Scientist: A leucine on one strand of this target lies between the CDR1 and CDR2 loops of a nanobody. The target is a DUF3139 domain-containing protein from Clostridium.

Target sequence: MFDKLNKKWITKHKIVTVLIGLCFTQMAVIGYKKYQVYNNVRAYLINTKGYKAQNIKKIKVTHTYLGIILGPSSYPISVVFTDEPNALYQYAGYDKIYQLGVAGKPNEGKDFKYFEKPNVSK

Starting nanobody: EVQLVESGGGLVQPGRSLTLSCAASGSPVYIYLMGWYRQAPGKQRELVAAIGATRTYYADSVKGRFTISRDNAKNSIYLQMNSLRPEDTALYYCARIMMFDPELSYWGQGTQVTVSS

A model of the two together, with the target as the first chain:
């Protein structure tokens, strides 16, 4: 009968169950935040930069616990544009999105079309 | 095509300063996320500082002591290291950083910094 379960066995499984539940909660929070970052990047590209949706081939949002490089940003962003398939644009932020730089190669004989030049000070 | 050449390492006493330089050939450094990694013997390589188009970033262990900068005219980045400690002893690498996949980052050959009495 199951009412005779070993109390040590039940206690060990309660501890494991709590740890599993904490992991699921953390994964759900990360998933929600990745979705928010994805929407914020898309809004930045379309509304703030004025790009057309068909020019955006792929937006990838990842999560890292090594966010010490980006401070509050633990969700690195990469964007590939349809007309520059070999260029990878790196962004960061959560509420306010900003471009970190580019990776890969531009189209032959051309500059990186979507690069956001730093403000050249006066 | 692209070469990253580090220089400025050396042997210094604790509390002193060093400036590391990284000269890049090819495309302008301000286009890329650039930075400095370090690796001490027997330890994993760690990011020390990074400079993007408009912002700089520092590991907590060096914040307030190290300063990264860029000179676009010389196509170079620099790491000013102040208040050096023995635990800063490492081989320092200049890099073009790929944040979403650090293994795809491109590296220089490195310059040794040794901090000891």
């Amino acid at each position: 009968m199951f009412d005779k379960l070993n109390k040590k066995w039940i206690t060990k499984h309660k501890i494991v169950t709590v740890l599993i539940g904490l992991c699921f909660t953390q994964m759900a929070v990360i998933g929600y935040k990745k979705y928010q970052v994805y929407n914020n990047v898309r809004a930045y590209l379309i509304n703030t930069k004025g790009y057309k949706a068909q020019n955006i081939k792929k937006i990838k949002v990842t999560h890292t616990y090594l966010g010490i490089i980006l401070g509050p940003s633990s969700y690195p962003i990469s964007v590939v544009f349809t007309d520059e398939p070999n260029a990878l644009y790196q962004y960061a932020g959560y509420d306010k999105i900003y471009q970190l730089g580019v990776a890969g190669k531009p189209n032959e004989g051309k500059d990186f079309k979507y690069f956001e030049k730093p403000n050249v000070s006066k | 095509e692209v070469q990253l050449v580090e220089s400025g390492g050396g042997l210094v006493q604790p509390g002193r300063s060093l400036t590391l330089s990284c000269a890049a050939s090819g495309s302008p450094v301000y286009i890329y996320l650039m930075g400095w990694y370090r690796q001490a013997p027997g330890k994993q390589r760690e990011l020390v500082a990074a400079i993007g188009a408009t912002r700089t970033y520092y590991a907590d262990s060096v914040k307030g002591r190290f300063t990264i900068s860029r000179d676009n005219a010389k196509n170079s980045i620099y790491l000013q290291m102040n208040s050096l400690r023995p635990e800063d002893t490492a081989l320092y690498y200049c890099a073009r950083i790929m944040m979403f996949d650090p293994e795809l980052s491109y590296w220089g050959q490195g310059t040794q910094v040794t901090v000891s009495s």

How do the two meet?

Colleague: Every structure and outcome here is a computed prediction, with no assay behind it. Numbering is sequential along each chain, without an antibody scheme. That leucine is the target's Leu100, touched by binder Leu33 and Tyr57. The binder's backbone also forms hydrogen bonds with target Gln90, Leu100 and Val102.

Scientist: In the binder's CDR3, Met99 lies against target Leu70 and Pro76, its backbone bonded to Gln90, while Phe100 rests on target Ser78. What do M99D and F100N do?

Colleague: The mutant ranks lower than the start. It has no reliable pose to read contacts from, but short polar side chains, one of them charged, probably make poor substitutes on this partly hydrophobic surface.

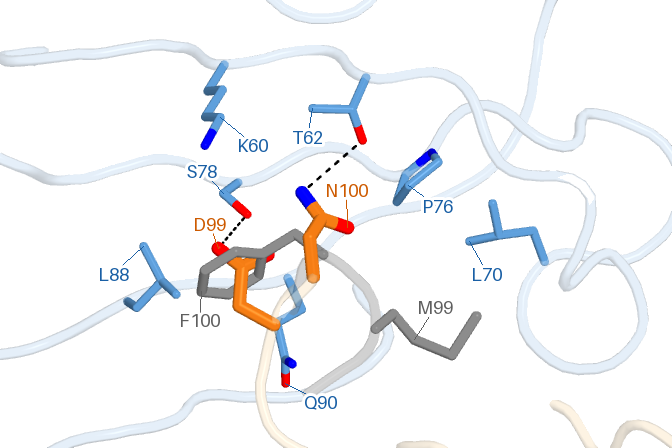
M99D and F100N near target Leu70, Pro76, Ser78 and Gln90, with old side chains gray, new ones orange and target residues blue. These views use one predicted model apiece and draw its polar contacts as dashes; only those that persist from model to model count as bonds in the text.

Scientist: Tyr32 in CDR1 only grazes target Leu100, Gly101, Val102 and Phe112. How does Y32W fare?

Colleague: It scores below the start, and its placement is uncertain. The larger indole may not fit, or the tyrosine hydroxyl may matter.

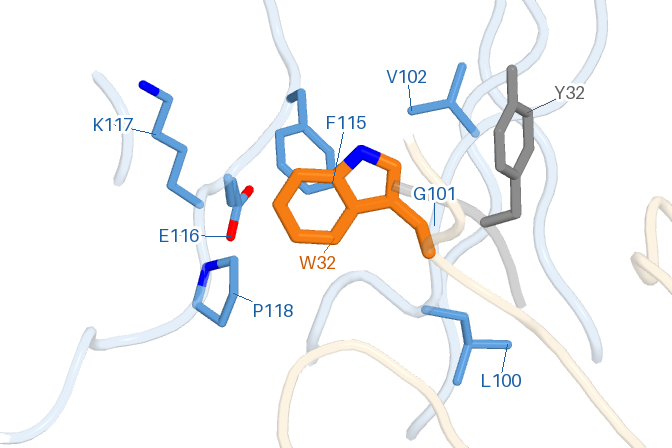
Y32W overlaid on the starting pose, beside target Leu100, Gly101 and Val102.

Scientist: In CDR2, Ala50 brushes target Ile69, and Tyr58 brushes target Ile68. What about A50L with Y58N?

Colleague: The modelled interaction gets weaker, with no dependable arrangement of the chains. Leucine might crowd a small space, or losing the ring might unsettle CDR2.

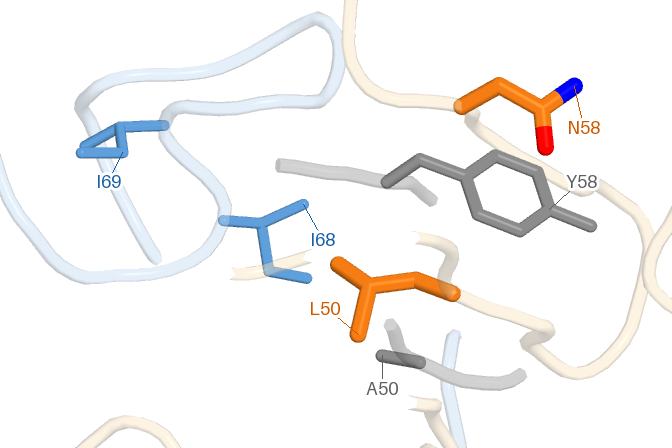
A50L and Y58N beside target Ile68 and Ile69.

Scientist: Binder Leu33 touches target Leu100, and the backbone of binder Ile97 bonds to target Gln90. How do L33Y and I97T compare?

Colleague: Together they rank lower, and the binding geometry is unresolved. Both put a hydroxyl where there was only hydrocarbon, which could disturb packing, though neither can be blamed alone.

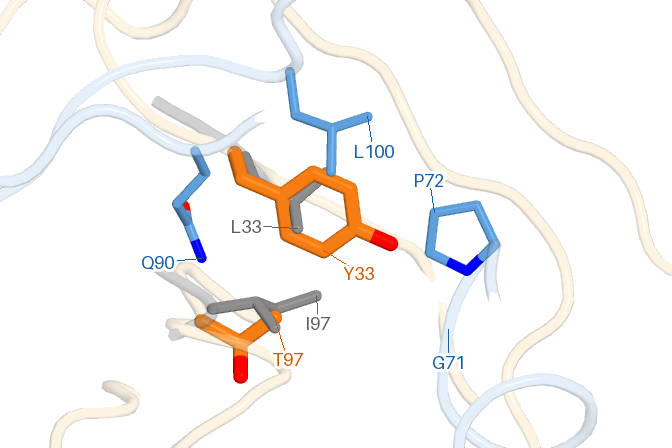
L33Y and I97T near target Gln90 and Leu100.

Scientist: Tyr30 in CDR1 leans on target Phe115 and Pro118. Suppose Y30K accompanies Y32W, at the position that grazes the target's Leu100 strand?

Colleague: That mutant scores below the start and cannot be placed with confidence. Y32W already ranks lower alone, so this says little about the lysine.

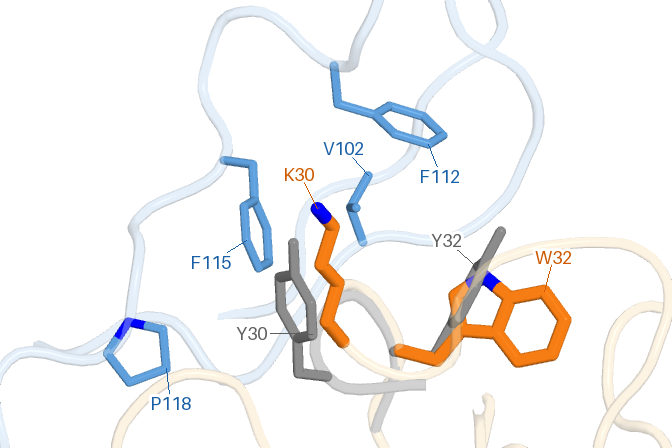
Y30K and Y32W with target Val102, Phe112, Phe115 and Pro118.

Scientist: Take L33F and M99F. The binder's leucine meets target Leu100, and its methionine meets target Leu70 and Pro76.

Colleague: The ranking is about level, so the start remains the running best. Phe33 keeps the Leu100 contact. Phe99 keeps methionine's partners and the backbone bond to target Gln90, and also reaches Leu100. Both positions seem to accept a nonpolar ring.

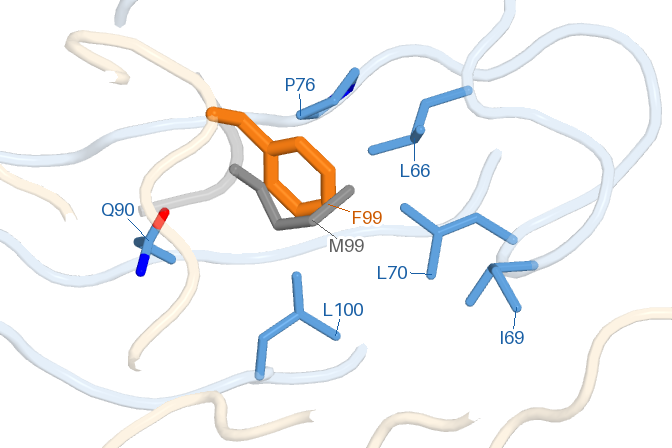
M99F among target Leu70, Pro76, Gln90 and Leu100.

Scientist: In CDR2, Gly52 just reaches target Leu100, while Tyr57 lies on target Ile69 and Leu100. What happens with G52W and Y57I?

Colleague: The modelled interaction gets weaker, and no trustworthy pose emerges. Tryptophan may lack room where glycine sits, and isoleucine may cover less surface than the ring.

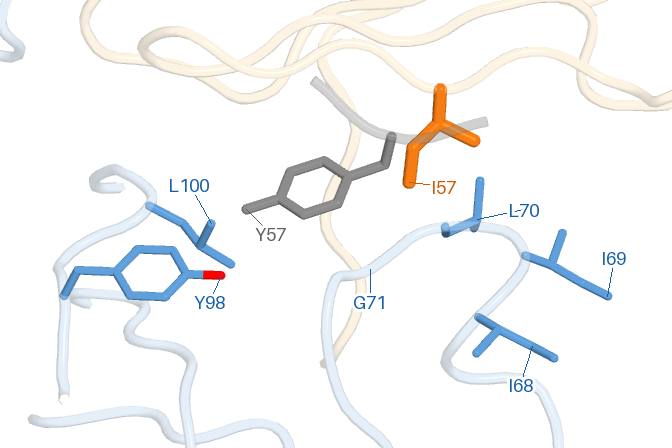
Y57I near target Ile69, Leu70, Tyr98 and Leu100.

Scientist: Binder Arg55 rests on target Tyr98, near the similarly charged Lys96. What if R55H comes with Y57F, changing the ring on target Ile69 and Leu100?

Colleague: This mutant ranks higher and becomes the running best. His55 still meets Tyr98, while Phe57 keeps its partners and adds target Leu70 and Tyr98. A mostly neutral histidine may ease repulsion, and a ring without a hydroxyl may settle better into this hydrophobic patch.

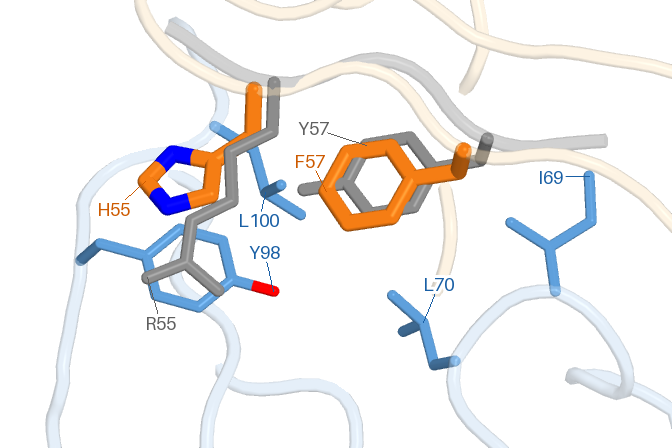
R55H and Y57F with target Ile69, Leu70, Tyr98 and Leu100.

Scientist: With Phe57 in that patch, binder Phe100 touches target Thr62, Pro76 and Ser78. How about F57Y with F100L?

Colleague: They score below the running best. Tyr57 hydrogen-bonds to target Tyr98 instead of packing against it, and framework Leu47 loses target Ile69. The new leucine keeps phenylalanine's partners and adds target Lys60 and Ile77. Those gains may not repay the altered aromatic packing.

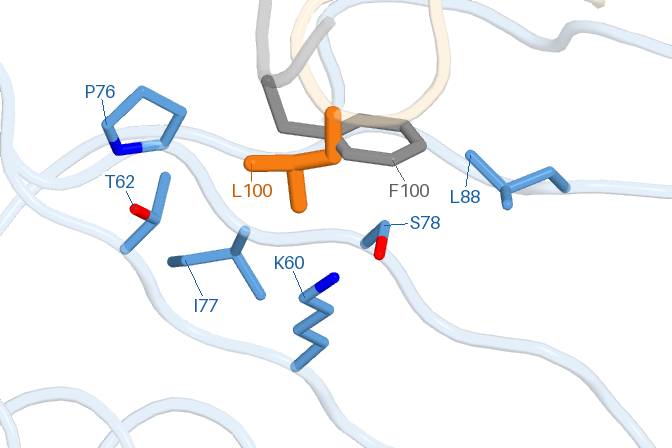
F100L beside target Lys60, Thr62, Pro76 and Ser78.

Scientist: Met98 in CDR3 covers target Leu88 and Ala103. What does M98T do alongside F100Y, at the ring by target Thr62, Pro76 and Ser78?

Colleague: The modelled interaction is essentially unchanged, and neither mutation is kept. Thr98 makes only glancing contact. Tyr100 hydrogen-bonds to target Lys60 and lies against Lys60, Ser78 and Leu88, so gains and losses may cancel.

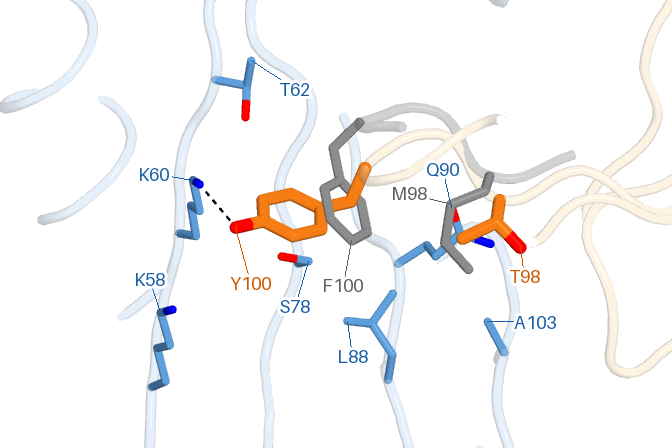
M98T and F100Y near target Lys60, Ser78, Leu88 and Ala103.

Scientist: Ser105 in CDR3 has no consistent contact with the target. Does S105M change anything?

Colleague: It scores above the running best and is carried forward. Met105 has no consistent target contact either, although binder Phe100 now reaches target Lys60. The contacts don't really explain this; an effect on loop shape is possible.

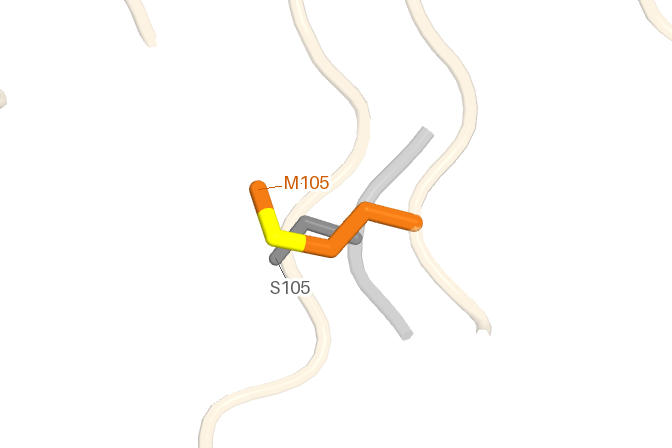
S105M, with no target residue near enough to draw.

Scientist: Binder Tyr30 now rests on target Phe115, and binder Ala59 has no lasting target partner. What about Y30H and A59V?

Colleague: The mutant ranks far lower. His30 still touches Phe115, and Val59 gains no partner. Binder Tyr32 picks up target Ala103, Gly104 and Phe112, but Phe57 loses target Tyr98 and Phe100 loses target Lys60. The smaller, more polar ring or the bulkier valine may shift the whole interface.

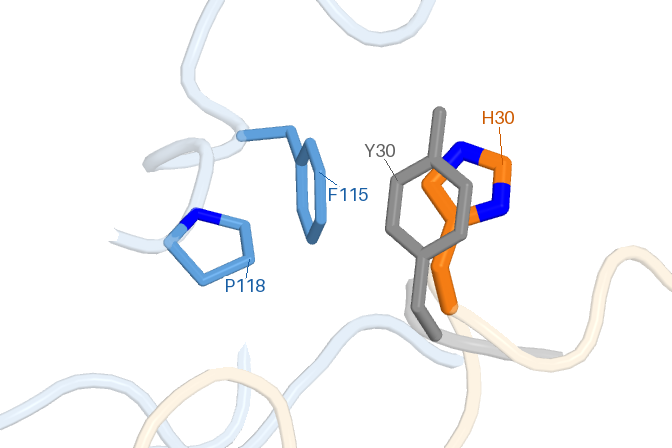
Y30H beside target Phe115 and Pro118.

Scientist: Ala53 in CDR2 shares a backbone hydrogen bond with target Leu100, and binder Met98 touches target Leu88. How do A53V and M98S fare?

Colleague: The modelled interaction gets stronger, and both join the running best. Val53 keeps the bond and nestles against target Leu100, Phe115 and Pro118. Ser98 hardly meets the target, but binder Leu104 gains target Ala103 and Gly104. Valine plausibly fills a hydrophobic gap, while serine may let CDR3 resettle; their shares are unknown.

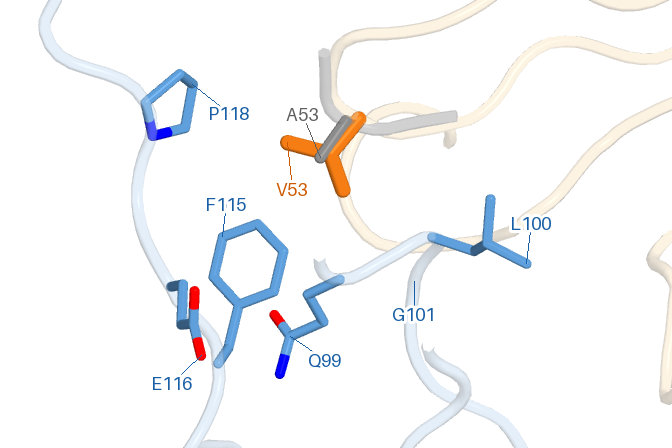
A53V among target Leu100, Phe115 and Pro118.

Scientist: Binder Leu33 still sits against target Leu100. What does L33I do by itself?

Colleague: It scores about the same, so leucine stays. Ile33 touches target Gln90 as well as Leu100, suggesting that hydrophobic character matters more here than exact shape.

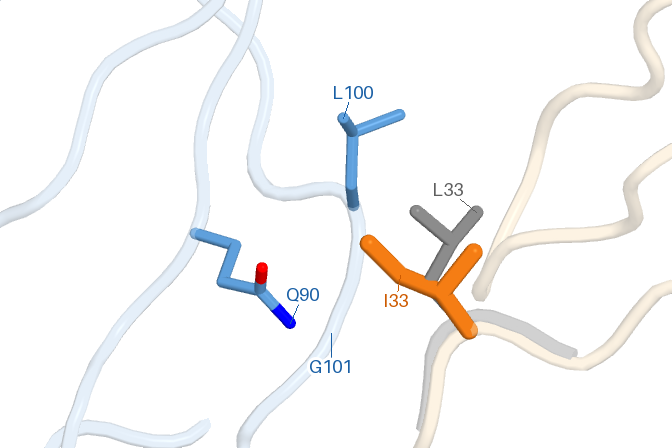
L33I next to target Gln90, Leu100 and Gly101.

Scientist: Binder Met99 now contacts target Pro76, Gln90 and Leu100, while Phe100 spans target Lys60, Thr62, Pro76, Ile77 and Ser78. And with M99A and F100W?

Colleague: That pair ranks lower. Ala99 makes backbone bonds to target Thr64 and Gln90 and touches Leu66, but methionine's packing is gone. Trp100 lacks the Pro76 and Ile77 contacts. Alanine may be too short, or tryptophan too broad.

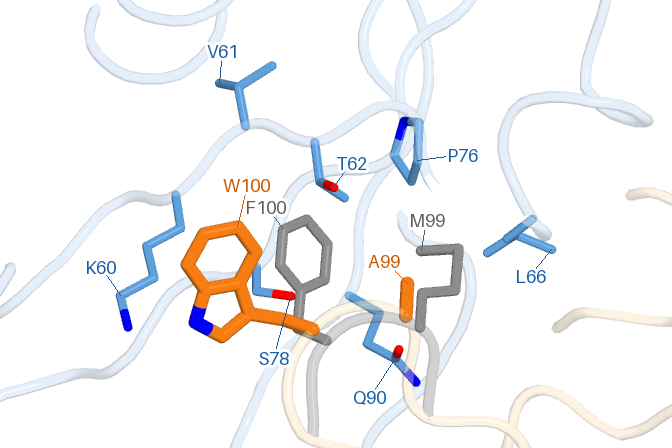
M99A and F100W near target Lys60, Thr62, Leu66, Pro76 and Gln90.

Scientist: Binder His55 lies on target Tyr98, and Phe100 covers that same surface around target Ser78. What about H55R with F100Y?

Colleague: The ranking holds steady, and the running best is unchanged. Arg55 keeps Tyr98, Tyr100 meets target Lys60, Ser78 and Leu88, and framework Leu47 gains target Leu66. Arginine's return hints that Y57F mattered more than R55H earlier, though no mutant isolates either.

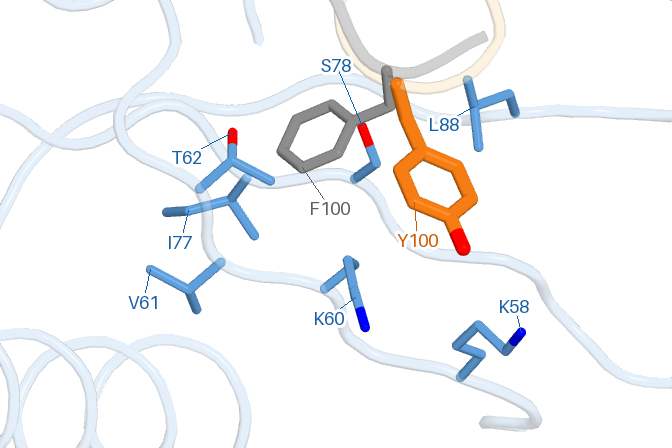
F100Y beside target Lys60, Ser78 and Leu88.

Scientist: Ile31 in CDR1 pairs its backbone with target Val102 and touches Val102, Phe112 and Phe115. Leu104 in CDR3 covers target Leu88, Ala103 and Gly104. What do I31L and L104S do?

Colleague: They score below the running best. Leu31 keeps the backbone bond and both phenylalanines but stops packing against Val102. Ser104 has no stable target contact, while binder Thr54 gains target Pro118. Lost hydrophobic packing at either mutated position could account for the drop.

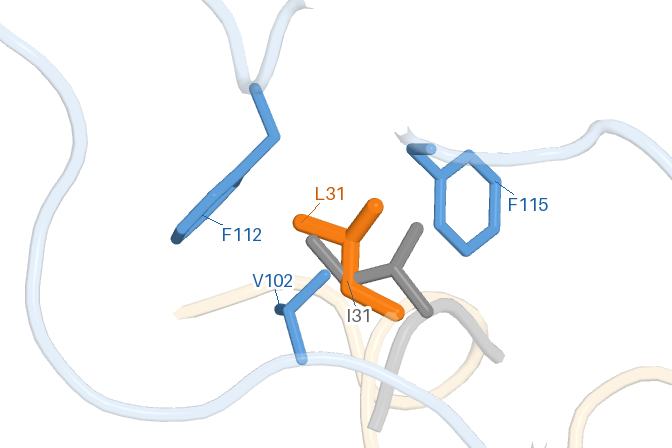
I31L with target Val102, Phe112 and Phe115.

Scientist: Which design ranks highest overall?

Colleague: The one carrying A53V, R55H, Y57F, M98S and S105M. It ranks far higher than the start, and its interface is predicted with confidence.

Its sequence: EVQLVESGGGLVQPGRSLTLSCAASGSPVYIYLMGWYRQAPGKQRELVAAIGVTHTFYADSVKGRFTISRDNAKNSIYLQMNSLRPEDTALYYCARISMFDPELMYWGQGTQVTVSS

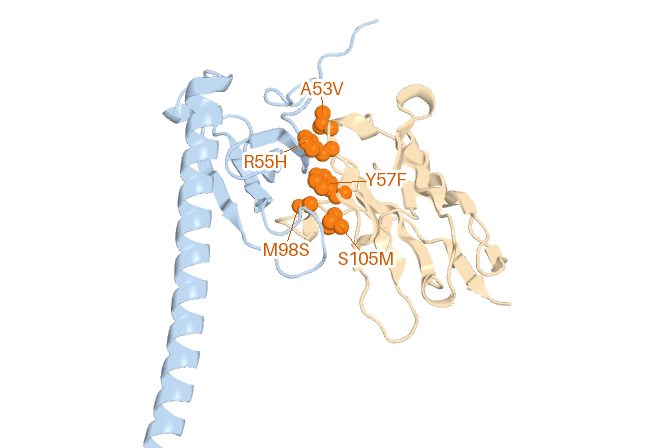
The whole final complex, with the target pale blue, the binder pale orange and side chains that differ from the start as orange spheres.

Scientist: So what does this target want from a binder?

Colleague: The predictions favor hydrophobic packing around target Leu100, framed by backbone hydrogen bonds from binder positions 31, 53, 97 and 99. In CDR1, that means Tyr30 and Ile31 against target Phe115, and a nonpolar residue at 33. In CDR2, it means compact Val53 by target Phe115 and Pro118, and Phe57 on target Ile69, Leu70 and Tyr98. In CDR3, they favor methionine or phenylalanine at 99, phenylalanine or tyrosine at 100, leucine at 104 and, for unclear reasons, methionine at 105. Binder positions 55 and 98 appear more forgiving.

They disfavor tryptophan at 32. With less certainty, because the mutations come in pairs, they also disfavor extra bulk at 50, 52 or 59, and small or polar replacements for the binder's packing side chains at 30, 99, 100 and 104.